An antibody Fv against the inhibitor I9 domain of subtilisin-like protease 7

A tryptophan, the only one in the target, sits on a helix beside a loop that runs through arginine, alanine, aspartate and valine. Together with a second loop and a neighboring strand, they form our site on the inhibitor I9 domain of subtilisin-like protease 7 from Trichophyton violaceum. Every structure and binding effect described here is a computational prediction, not a measurement.

Target sequence: KYIVVMNDGISDKDFDSHRSWVNRNHRRRLIRRGAKAMGGMKHTYNFPTGLKGYSGHFDEQMINEISKRADVKYIERDARVQI

Starting Fv: VH: QVQLQESGPGLVKPSETLSLTCSVSGASISSGQWIWIRQPAGKGLEWIGRFYPNGRIYYNPSLRSRVTMSVDTSKNQFSLKLTSVTAADTAVYYCARDRGGSSHGNGIDYWGQGTLVTVSS VL: DIQMTQSPATLSASVGDRVSITCRASQSVYEGLAWYQQKPGKAPKLLIYKASNLQSGVPSRFSGSGSGSEFTLTISSLQPDDFAIYYCQQNFFKPLTFGQGTKVEIK

Folding the sequences together gives this model.
């Protein structure tokens, strides 16, 4: 239920590295809690303007860790309306 | 050429507010990540905060309660206010640009020349 | 906060020597590390970004290596112009944090 927006100008390589870090840490948290690998990153955005980001279902602890990354510009709650 | 220049009073009384402005030329302040850093005499560097183009600001937690950063896009300037200063806040203050674009550190590639602010009676 | 520890605090060497400065992070910062040179009365100057990439205009005698929590700045042949204080800085996590510095003195 969150949208993560990356710093302006992040390279494709660094964006991929960030997403890999997120996926690894999300899976590690689920495994430690004995949960099945549910949720996580859902959609990736790579707009023509160069803006990059992703959406996903993360718990509050994971979102807090993501927000500490220096390459994250901001995080918003996903409020998209299904049309 | 991106150039940054700090300005403001060099002497501030204890308990008052330290106020500095960074003037930017050679780039639009709307399209970068801008930071304040300080360095007490004979000591290391301390990051104060980072301003993002969308108006979001992240402060060093150790200073968060006393610090405010702001931007004036019409003048291509960004500013620092630090309240309730003590002698421990005496330092050279730098404004700078974080290159952005990489989580692994493009690093801080443009620095102002620095301005000494002394907190004294 | 991620603490950055540099060693040695002071390094004395002769012109032409190969010297190395170590930077250790209190937790992994992956490749998110930069090196700066600061001369007296001047602002720091970026030397290395992303642990190992040389900034434009920096002499090739400077190099960086390492990842995770241990990093090294190497000057392959020390020159008189290299007298300065060197700082490492992690930028993987907020807040950005610097090492305490290493002073390089030319004998």
């Amino acid at each position: 239920k969150y949208i993560v927006v990356m710093n302006d100008g992040i390279s494709d390589k660094d964006f991929d590295s960030h997403r890999s870090w997120v996926n690894r840490n999300h899976r590690r948290r689920l495994i430690r809690r004995g949960a099945k690998a549910m949720g996580g990153m859902k959609h990736t955005y790579n707009f023509p303007t160069g803006l990059k980001g992703y959406s996903g279902h993360f718990d509050e602890q994971m979102i807090n860790e993501i927000s500490k990354r220096a390459d994250v510009k901001y995080i918003e709650r996903d409020a998209r309306v299904q049309i | 050429q991106v150039q940054l220049q700090e300005s403001g009073p060099g002497l501030v009384k204890p308990s008052e507010t330290l106020s500095l402005t960074c003037s930017v030329s050679g780039a639009s302040i709307s399209s970068g990540q801008w930071i304040w850093i300080r360095q007490p005499a004979g000591k290391g560097l301390e990051w104060i905060g980072r301003f993002y183009p969308n108006g979001r600001i992240y402060y060093n937690p150790s200073l968060r309660s006393r610090v405010t950063m702001s931007v004036d896009t019409s003048k291509n300037q960004f500013s620092l206010k630090l309240t309730s200063v003590t002698a421990a806040d005496t330092a050279v203050y730098y404004c700078a640009r974080d290159r952005g674009g990489s989580s692994h550190g493009n690093g801080i590639d443009y620095w102002g020349q620095g301005t000494l602010v002394t907190v004294s009676s | 906060d991620i603490q950055m520890t540099q060693s040695p605090a002071t390094l004395s060497a002769s012109v032409g020597d190969r010297v190395s400065i170590t930077c250790r992070a209190s937790q992994s910062v992956y490749e998110g590390l930069a090196w700066y040179q600061q001369k007296p009365g001047k602002a720091p100057k970026l030397l290395i970004y992303k642990a190992s990439n040389l900034q434009s205009g920096v002499p090739s005698r400077f190099s960086g290596s390492g990842s995770g929590s241990e990093f090294t700045l190497t000057i392959s042949s020390l020159q008189p112009d290299d007298f300065a204080i060197y700082y490492c800085q992690q930028n993987f996590f907020k807040p950005l944090t610097f090492g305490q510095g290493t002073k390089v003195e030319i004998k």

Numbering runs sequentially along each chain and follows no antibody scheme. Residues marked VH or VL belong to the binder, and unmarked residues to the target. Each trial is compared with the parent sequence, meaning the best design so far.

Trial 1 combines VH R56Y in CDR-H2 with VL F92Y in CDR-L3. VH Arg56 rests on Tyr74 and forms a salt bridge with Glu76, while VL Phe92 lies against Arg69 and shares a backbone hydrogen bond with Ala70. The pair is predicted to be damaging. VH Tyr56 moves to Lys73, bonding to its backbone, and VL Tyr92 adds a hydrogen bond to Arg69. These gains may not repay the lost charge pair and stacking.

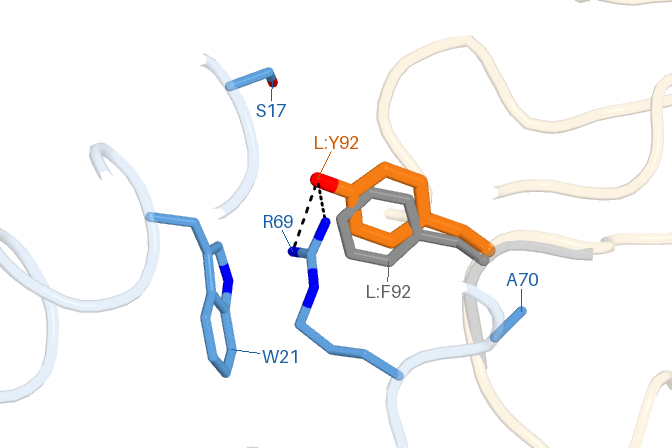
VL F92Y near Trp21, Arg69 and Ala70, with the old side chain gray, the new one orange and target residues blue. These views use one predicted model apiece and draw its polar contacts as dashes; a bond that most other predictions lack is treated as absent in the text.

Trial 2 makes VH G100M in CDR-H3, where the glycine grazes Asp8, and VL F92N, which removes the ring lying on Arg69. Again the prediction is a damaging effect. The methionine gains nothing, VL Asn92 keeps only the backbone bond to Ala70, and VH Ser102 loses its hydrogen bond to Asp14. A short amide probably covers the arginine poorly, though the methionine may share the blame.

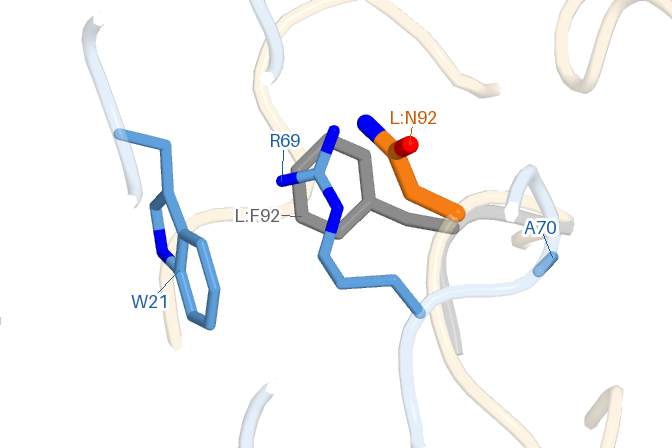
VL F92N beside Trp21, Arg69 and Ala70.

In trial 3, VH S102G removes the hydroxyl that bonds to Asp14. VL K94L replaces a lysine that touches Ala70, bonds to the Val72 backbone and pairs its own backbone with that of Lys68. This is predicted to be strongly advantageous, and both mutations enter the parent sequence. VH Gly102 skims Asp8 through Ser11 and Asp14. VL Leu94 keeps the backbone pairing and nestles against Lys68 and Ala70, while VH Arg50 takes over the bond to Val72. Leucine plausibly suits the nonpolar parts of this patch, and it removes a positive charge next to a basic stretch of the target.

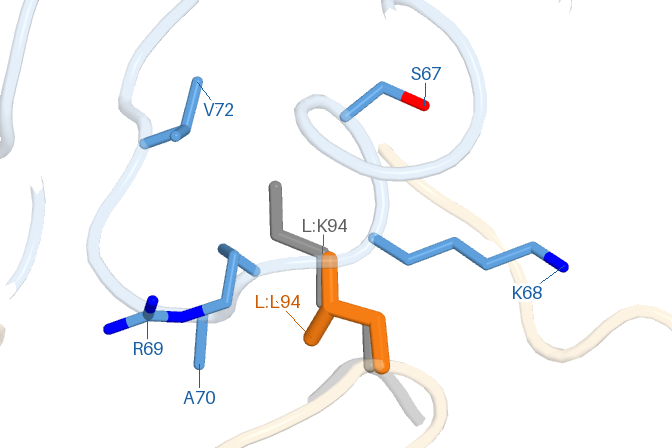
VL K94L among Lys68, Arg69, Ala70 and Val72.

Trial 4 alters CDR-H3 with VH G100D and VH G102S. In the current parent sequence, the backbone of VH Gly100 bonds to Asn7, and VH Gly102 lightly meets the same loop. The mutations are predicted to be tolerated, with no real change, and are not kept. Both new residues merely brush Asp8. Since serine can return at little apparent cost, the leucine may explain more of the previous gain, although neither is tested alone.

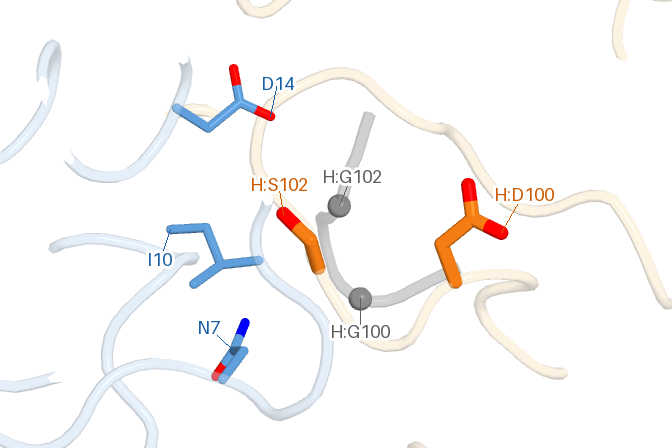
VH G102S and VH G100D near Asn7, Ile10 and Asp14, with the old binder overlaid on the new pose.

Trial 5 pairs VH G102S, at that lightly touching glycine, with VH R50A in CDR-H2. VH Arg50 donates hydrogen bonds to the backbone of Ala70 and Val72. The predicted result is severely damaging. The serine makes only glancing contacts and the alanine has no lasting partner, while VH Tyr52 and VH Tyr58 find backbone bonds to Ala70 and Lys73. Given trial 4, the likelier cause is the missing arginine, whose guanidinium is well suited to exposed carbonyls.

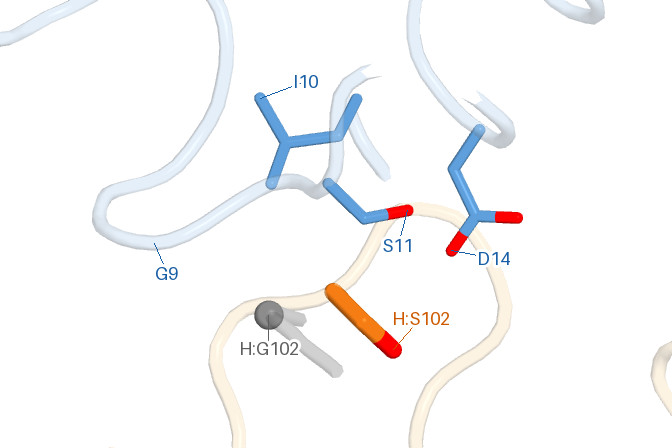
VH G102S beside Gly9, Ile10, Ser11 and Asp14.

Trial 6 tests VH Y52R and VL L94I. The CDR-H2 tyrosine leans on Lys73, and the leucine on Lys68 and Ala70. Together they are predicted to be damaging. VH Arg52 turns toward Asn7 and Asp8, hydrogen bonding to the former, while VL Ile94 keeps the leucine's contacts. Losing the ring against Lys73 is a plausible cost, but isoleucine's different branching could also matter.

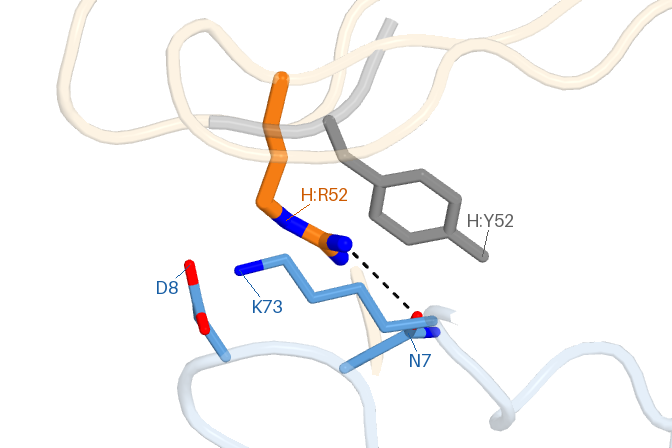
VH Y52R near Asn7, Asp8 and Lys73, with the old binder overlaid on the new pose.

Trial 7 introduces VH Y58I, at a CDR-H2 position with no persistent contact, and VL L94K, which gives up the leucine on Lys68 and Ala70. A damaging effect is predicted. The pose shifts, and VH Ile58 stays out of contact. VL Lys94 reclaims the Val72 backbone, VH Arg50 loses its bonds to Ala70 and Val72, and VH Tyr52 leaves Lys73. New contacts with Asp71 and Trp21 evidently fall short. Read alongside trial 3, this suggests that the lysine competes with VH Arg50 for the same loop.

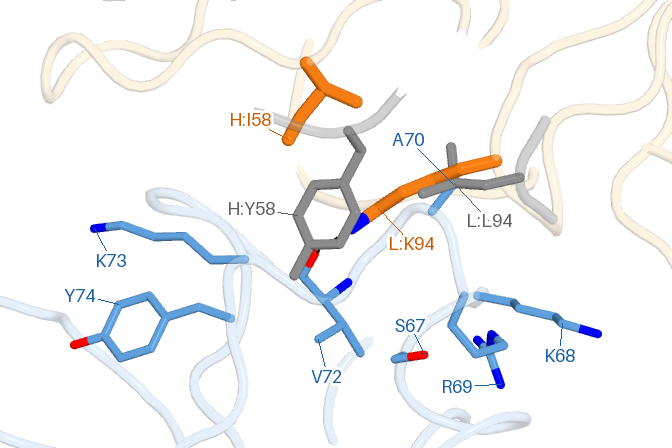
VL L94K and VH Y58I along the target segment from Ser67 to Tyr74.

Trial 8 moves a hydroxyl between chains: VH Y58F takes it from a ring without a regular partner, and VL F92Y adds it to the ring on Arg69. Modest as it looks, the exchange is predicted to be damaging. VH Phe58 grazes Ser67, VL Tyr92 again bonds to Arg69, and VH Tyr52 and VH Arg56 gain contacts with Asp8 and Lys73. The contacts do not explain the loss. Notice that additional hydrogen bonds need not improve a design.

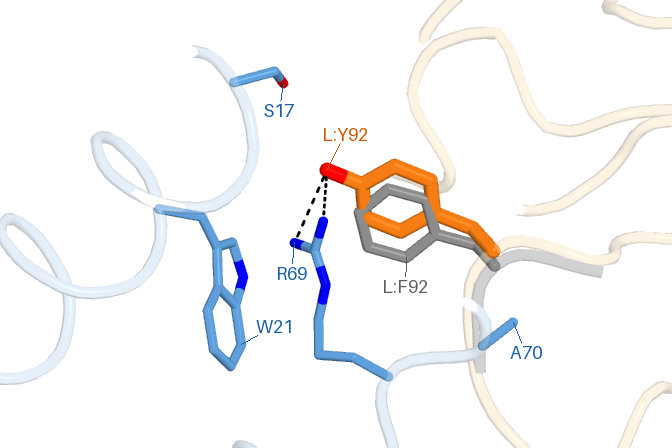
VL F92Y with Ser17, Trp21, Arg69 and Ala70.

Trial 9 makes VL Y30F in CDR-L1, where the tyrosine lies against Trp21, and VL F92L, at the ring covering Arg69. These are predicted to be highly damaging. VL Phe30 leaves Trp21 and only just reaches Arg24. VL Leu92 retains the parent's contacts, but VH Arg50 lets go of Val72. The tyrosine hydroxyl may help position its ring, and leucine may be a poor substitute for a flat aromatic face.

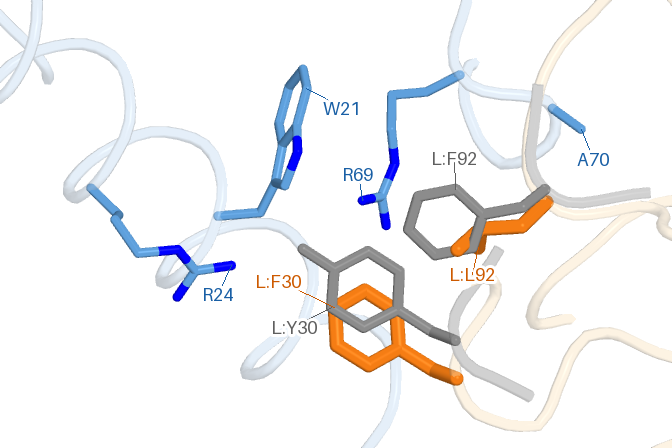
VL F92L and VL Y30F near Trp21, Arg24, Arg69 and Ala70.

In trial 10, VH R50T shortens the residue bonded to Ala70 and Val72, and VL N91K lengthens a CDR-L3 residue that brushes Ala70. The combination is predicted to be very damaging. No reliable pose emerges, so new contacts cannot be assigned. Threonine is presumably too short to reach the loop, and the lysine apparently cannot compensate.

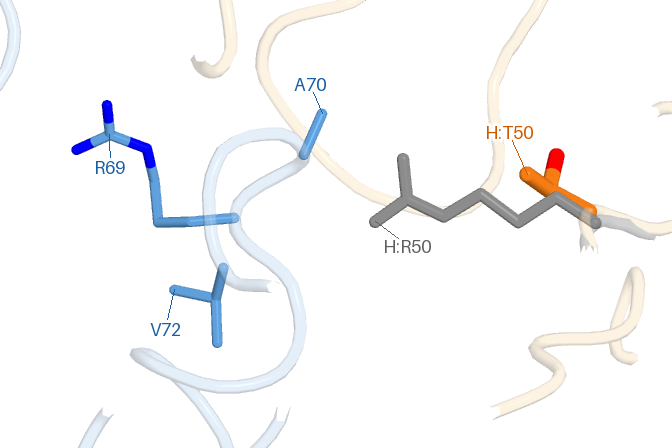
VH R50T near Arg69, Ala70 and Val72, with the variant overlaid on the earlier pose.

Trial 11 changes the same residues beside Ala70 and Val72, using VH R50F and VL N91R. This pair is predicted to be tolerated, an even result that leaves the parent sequence in place. VH Phe50 has no sustained contact, and VL Arg91 hardly meets Ala70. However, VH Arg56 now bonds to the backbone of Ser67 and Arg69, and VH Tyr52 to that of Asp8. VH Arg50 is therefore replaceable in some settings, perhaps when a bulky residue fills its space and another arginine holds the loop.

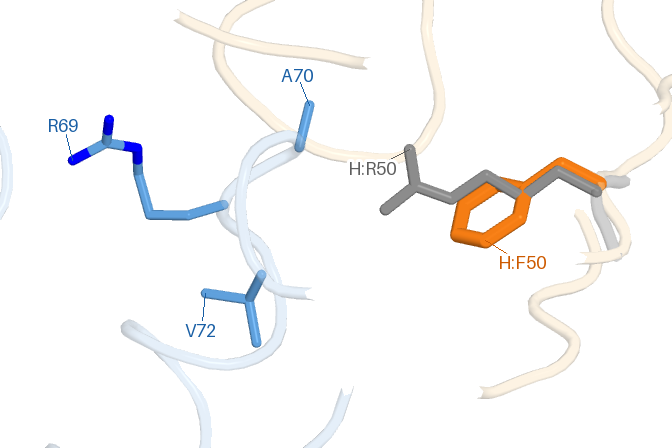
VH R50F beside Arg69, Ala70 and Val72.

Trial 12 joins VH R56Y, at the arginine resting on Tyr74, to VH G102S, at the glycine skimming Asp8 through Ser11. The outcome is predicted to be damaging. VH Tyr56 contacts Lys73 and Tyr74 and bonds to the Lys73 backbone, while VH Ser102 touches Asp14. Nothing in these contacts accounts for the decline, but trials 1 and 4 cast more suspicion on the tyrosine, which removes a positive charge near Glu76.

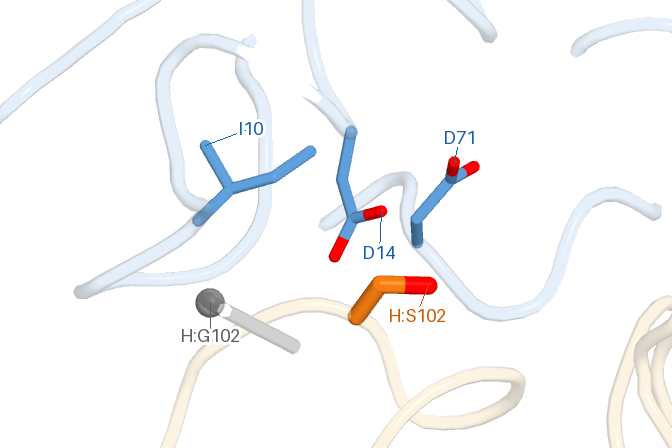
VH G102S near Ile10, Asp14 and Asp71, with the old binder overlaid on the new pose.

Trial 13 applies VH G101R, where CDR-H3 just meets Gly9, and VL Y30P, at the tyrosine on Trp21. The prediction is a heavily damaging change. VH Arg101 only skirts Asp8 through Ile10, and VL Pro30 makes no lasting contact. As in trial 9, a large loss accompanies departure from Trp21, though either substitution could also strain its loop.

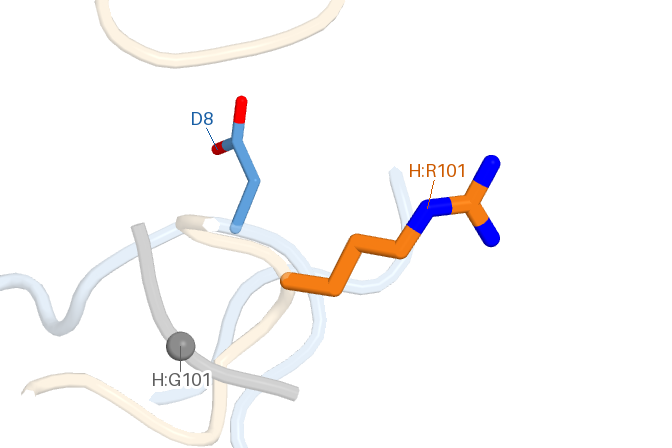
VH G101R beside Asp8.

Trial 14 combines VH R50D, reversing the charge that faces Ala70 and Val72, with VL F93I. In CDR-L3, VL Phe93 spans Trp21, Lys68 and Arg69. The two are predicted to be severely damaging. The pose moves, VH Asp50 finds no partner, and VL Ile93 keeps Lys68 and Arg69 but misses Trp21. A carboxylate cannot donate hydrogen bonds to carbonyls, which makes the aspartate a likely culprit.

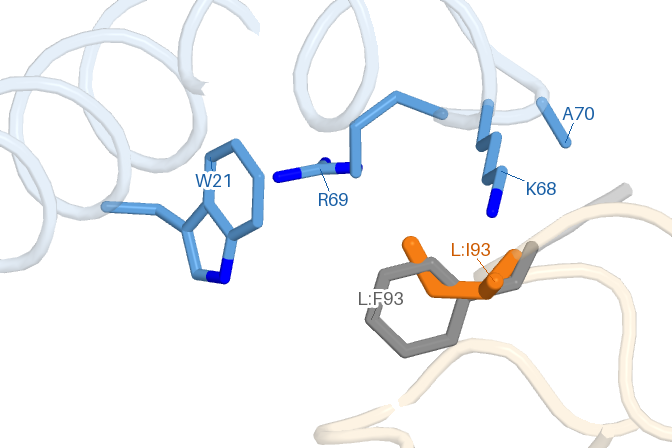
VL F93I among Trp21, Lys68, Arg69 and Ala70.

Trial 15 takes the same ring off Trp21, Lys68 and Arg69 with VL F93I, now alongside VH P53I, at a CDR-H2 proline grazing Lys73. Here the mutations are predicted to be tolerated, without gain, and are set aside. VH Ile53 is out of contact, VL Ile93 again holds Lys68 and Arg69, and VL Tyr30 gains a hydrogen bond to Arg24. A smaller hydrophobic residue seems adequate at VL 93, strengthening the case against the aspartate in trial 14.

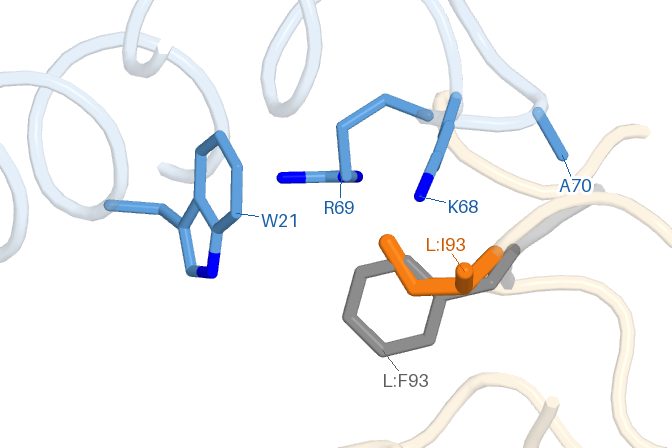
VL F93I with Trp21, Lys68, Arg69 and Ala70.

Trial 16 makes VL F92Y and VL F93D, changing the adjacent rings that between them cover Trp21, Lys68 and Arg69. This is predicted to be strongly damaging. The complex cannot be modelled with confidence. Aspartate might seem a match for basic residues, but this position probably needs nonpolar contact with their long aliphatic stems. The tyrosine may contribute too.

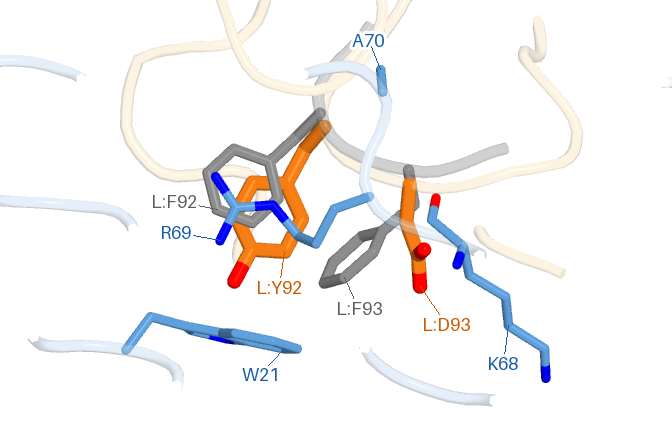
VL F92Y and VL F93D near Trp21, Lys68, Arg69 and Ala70, with the variant overlaid on the earlier pose.

Trial 17 brings VH H104Y, at a CDR-H3 histidine with no persistent contact, and VL N91A, at the asparagine brushing Ala70. The pair is predicted to be advantageous, and both mutations are kept. VH Tyr104 lightly meets Arg69, Ala70 and Asp71, and VL Ala91 still grazes Ala70. Elsewhere, VH Tyr52 bonds to the Asp8 backbone and VL Tyr30 to Arg24. The smaller alanine may make room for the larger ring and let the interface settle, but their contributions cannot be separated.

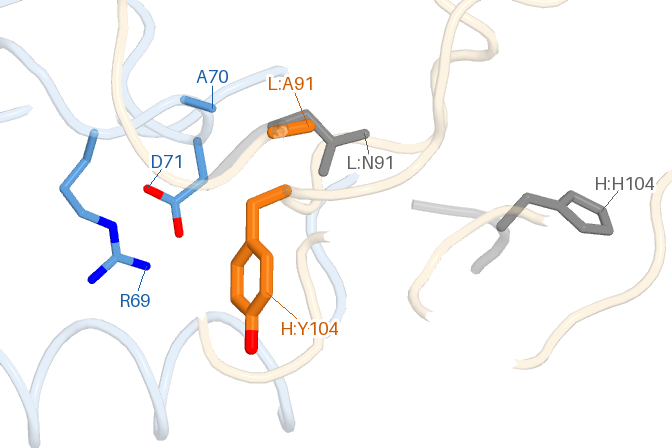
VH H104Y and VL N91A near Arg69, Ala70 and Asp71, with the old binder overlaid on the new pose.

That design is the best overall. It carries VH S102G, VH H104Y, VL N91A and VL K94L, has a confidently modelled interface, and is predicted to bind much better than the starting Fv.

Final Fv: VH: QVQLQESGPGLVKPSETLSLTCSVSGASISSGQWIWIRQPAGKGLEWIGRFYPNGRIYYNPSLRSRVTMSVDTSKNQFSLKLTSVTAADTAVYYCARDRGGGSYGNGIDYWGQGTLVTVSS VL: DIQMTQSPATLSASVGDRVSITCRASQSVYEGLAWYQQKPGKAPKLLIYKASNLQSGVPSRFSGSGSGSEFTLTISSLQPDDFAIYYCQQAFFLPLTFGQGTKVEIK

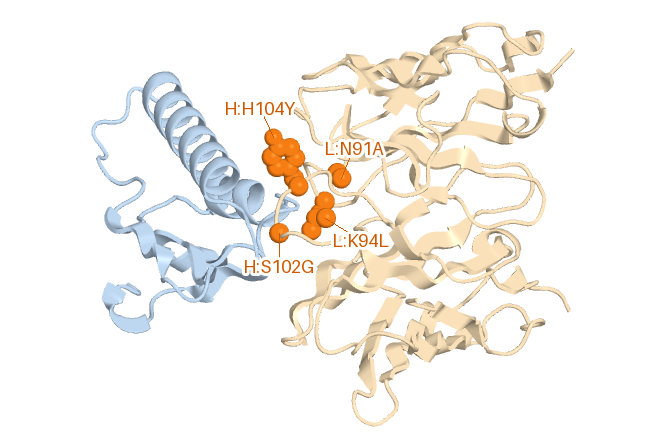
The whole final complex, with the target pale blue, the binder pale orange and side chains that differ from the start as orange spheres.

What does this target want? The predictions favor a binder that grips the backbone from Lys68 to Val72 and covers the nearby side chains with nonpolar surface. That means phenylalanine at VL 92, phenylalanine or another hydrophobic residue at VL 93, and leucine at VL 94, with tyrosine at VL 30 against Trp21 and Arg24. Arginine at VH 50 supplies hydrogen bonds to the loop, while VH Tyr52 and VH Arg56 rest on Lys73 and Tyr74. VL Lys50 and VH Ser103 engage Asp14, although neither is varied here. Glycine or serine suits VH 102, and VH Tyr104 is favored together with VL Ala91.

The predictions argue against small or acidic residues at VH 50, aspartate at VL 93, lysine at VL 94, and tyrosine at VH 56. They also discourage replacing VL Tyr30 or VL Phe92, even with close relatives. Because every trial changes two residues, these preferences remain inferences, firmest where several trials agree.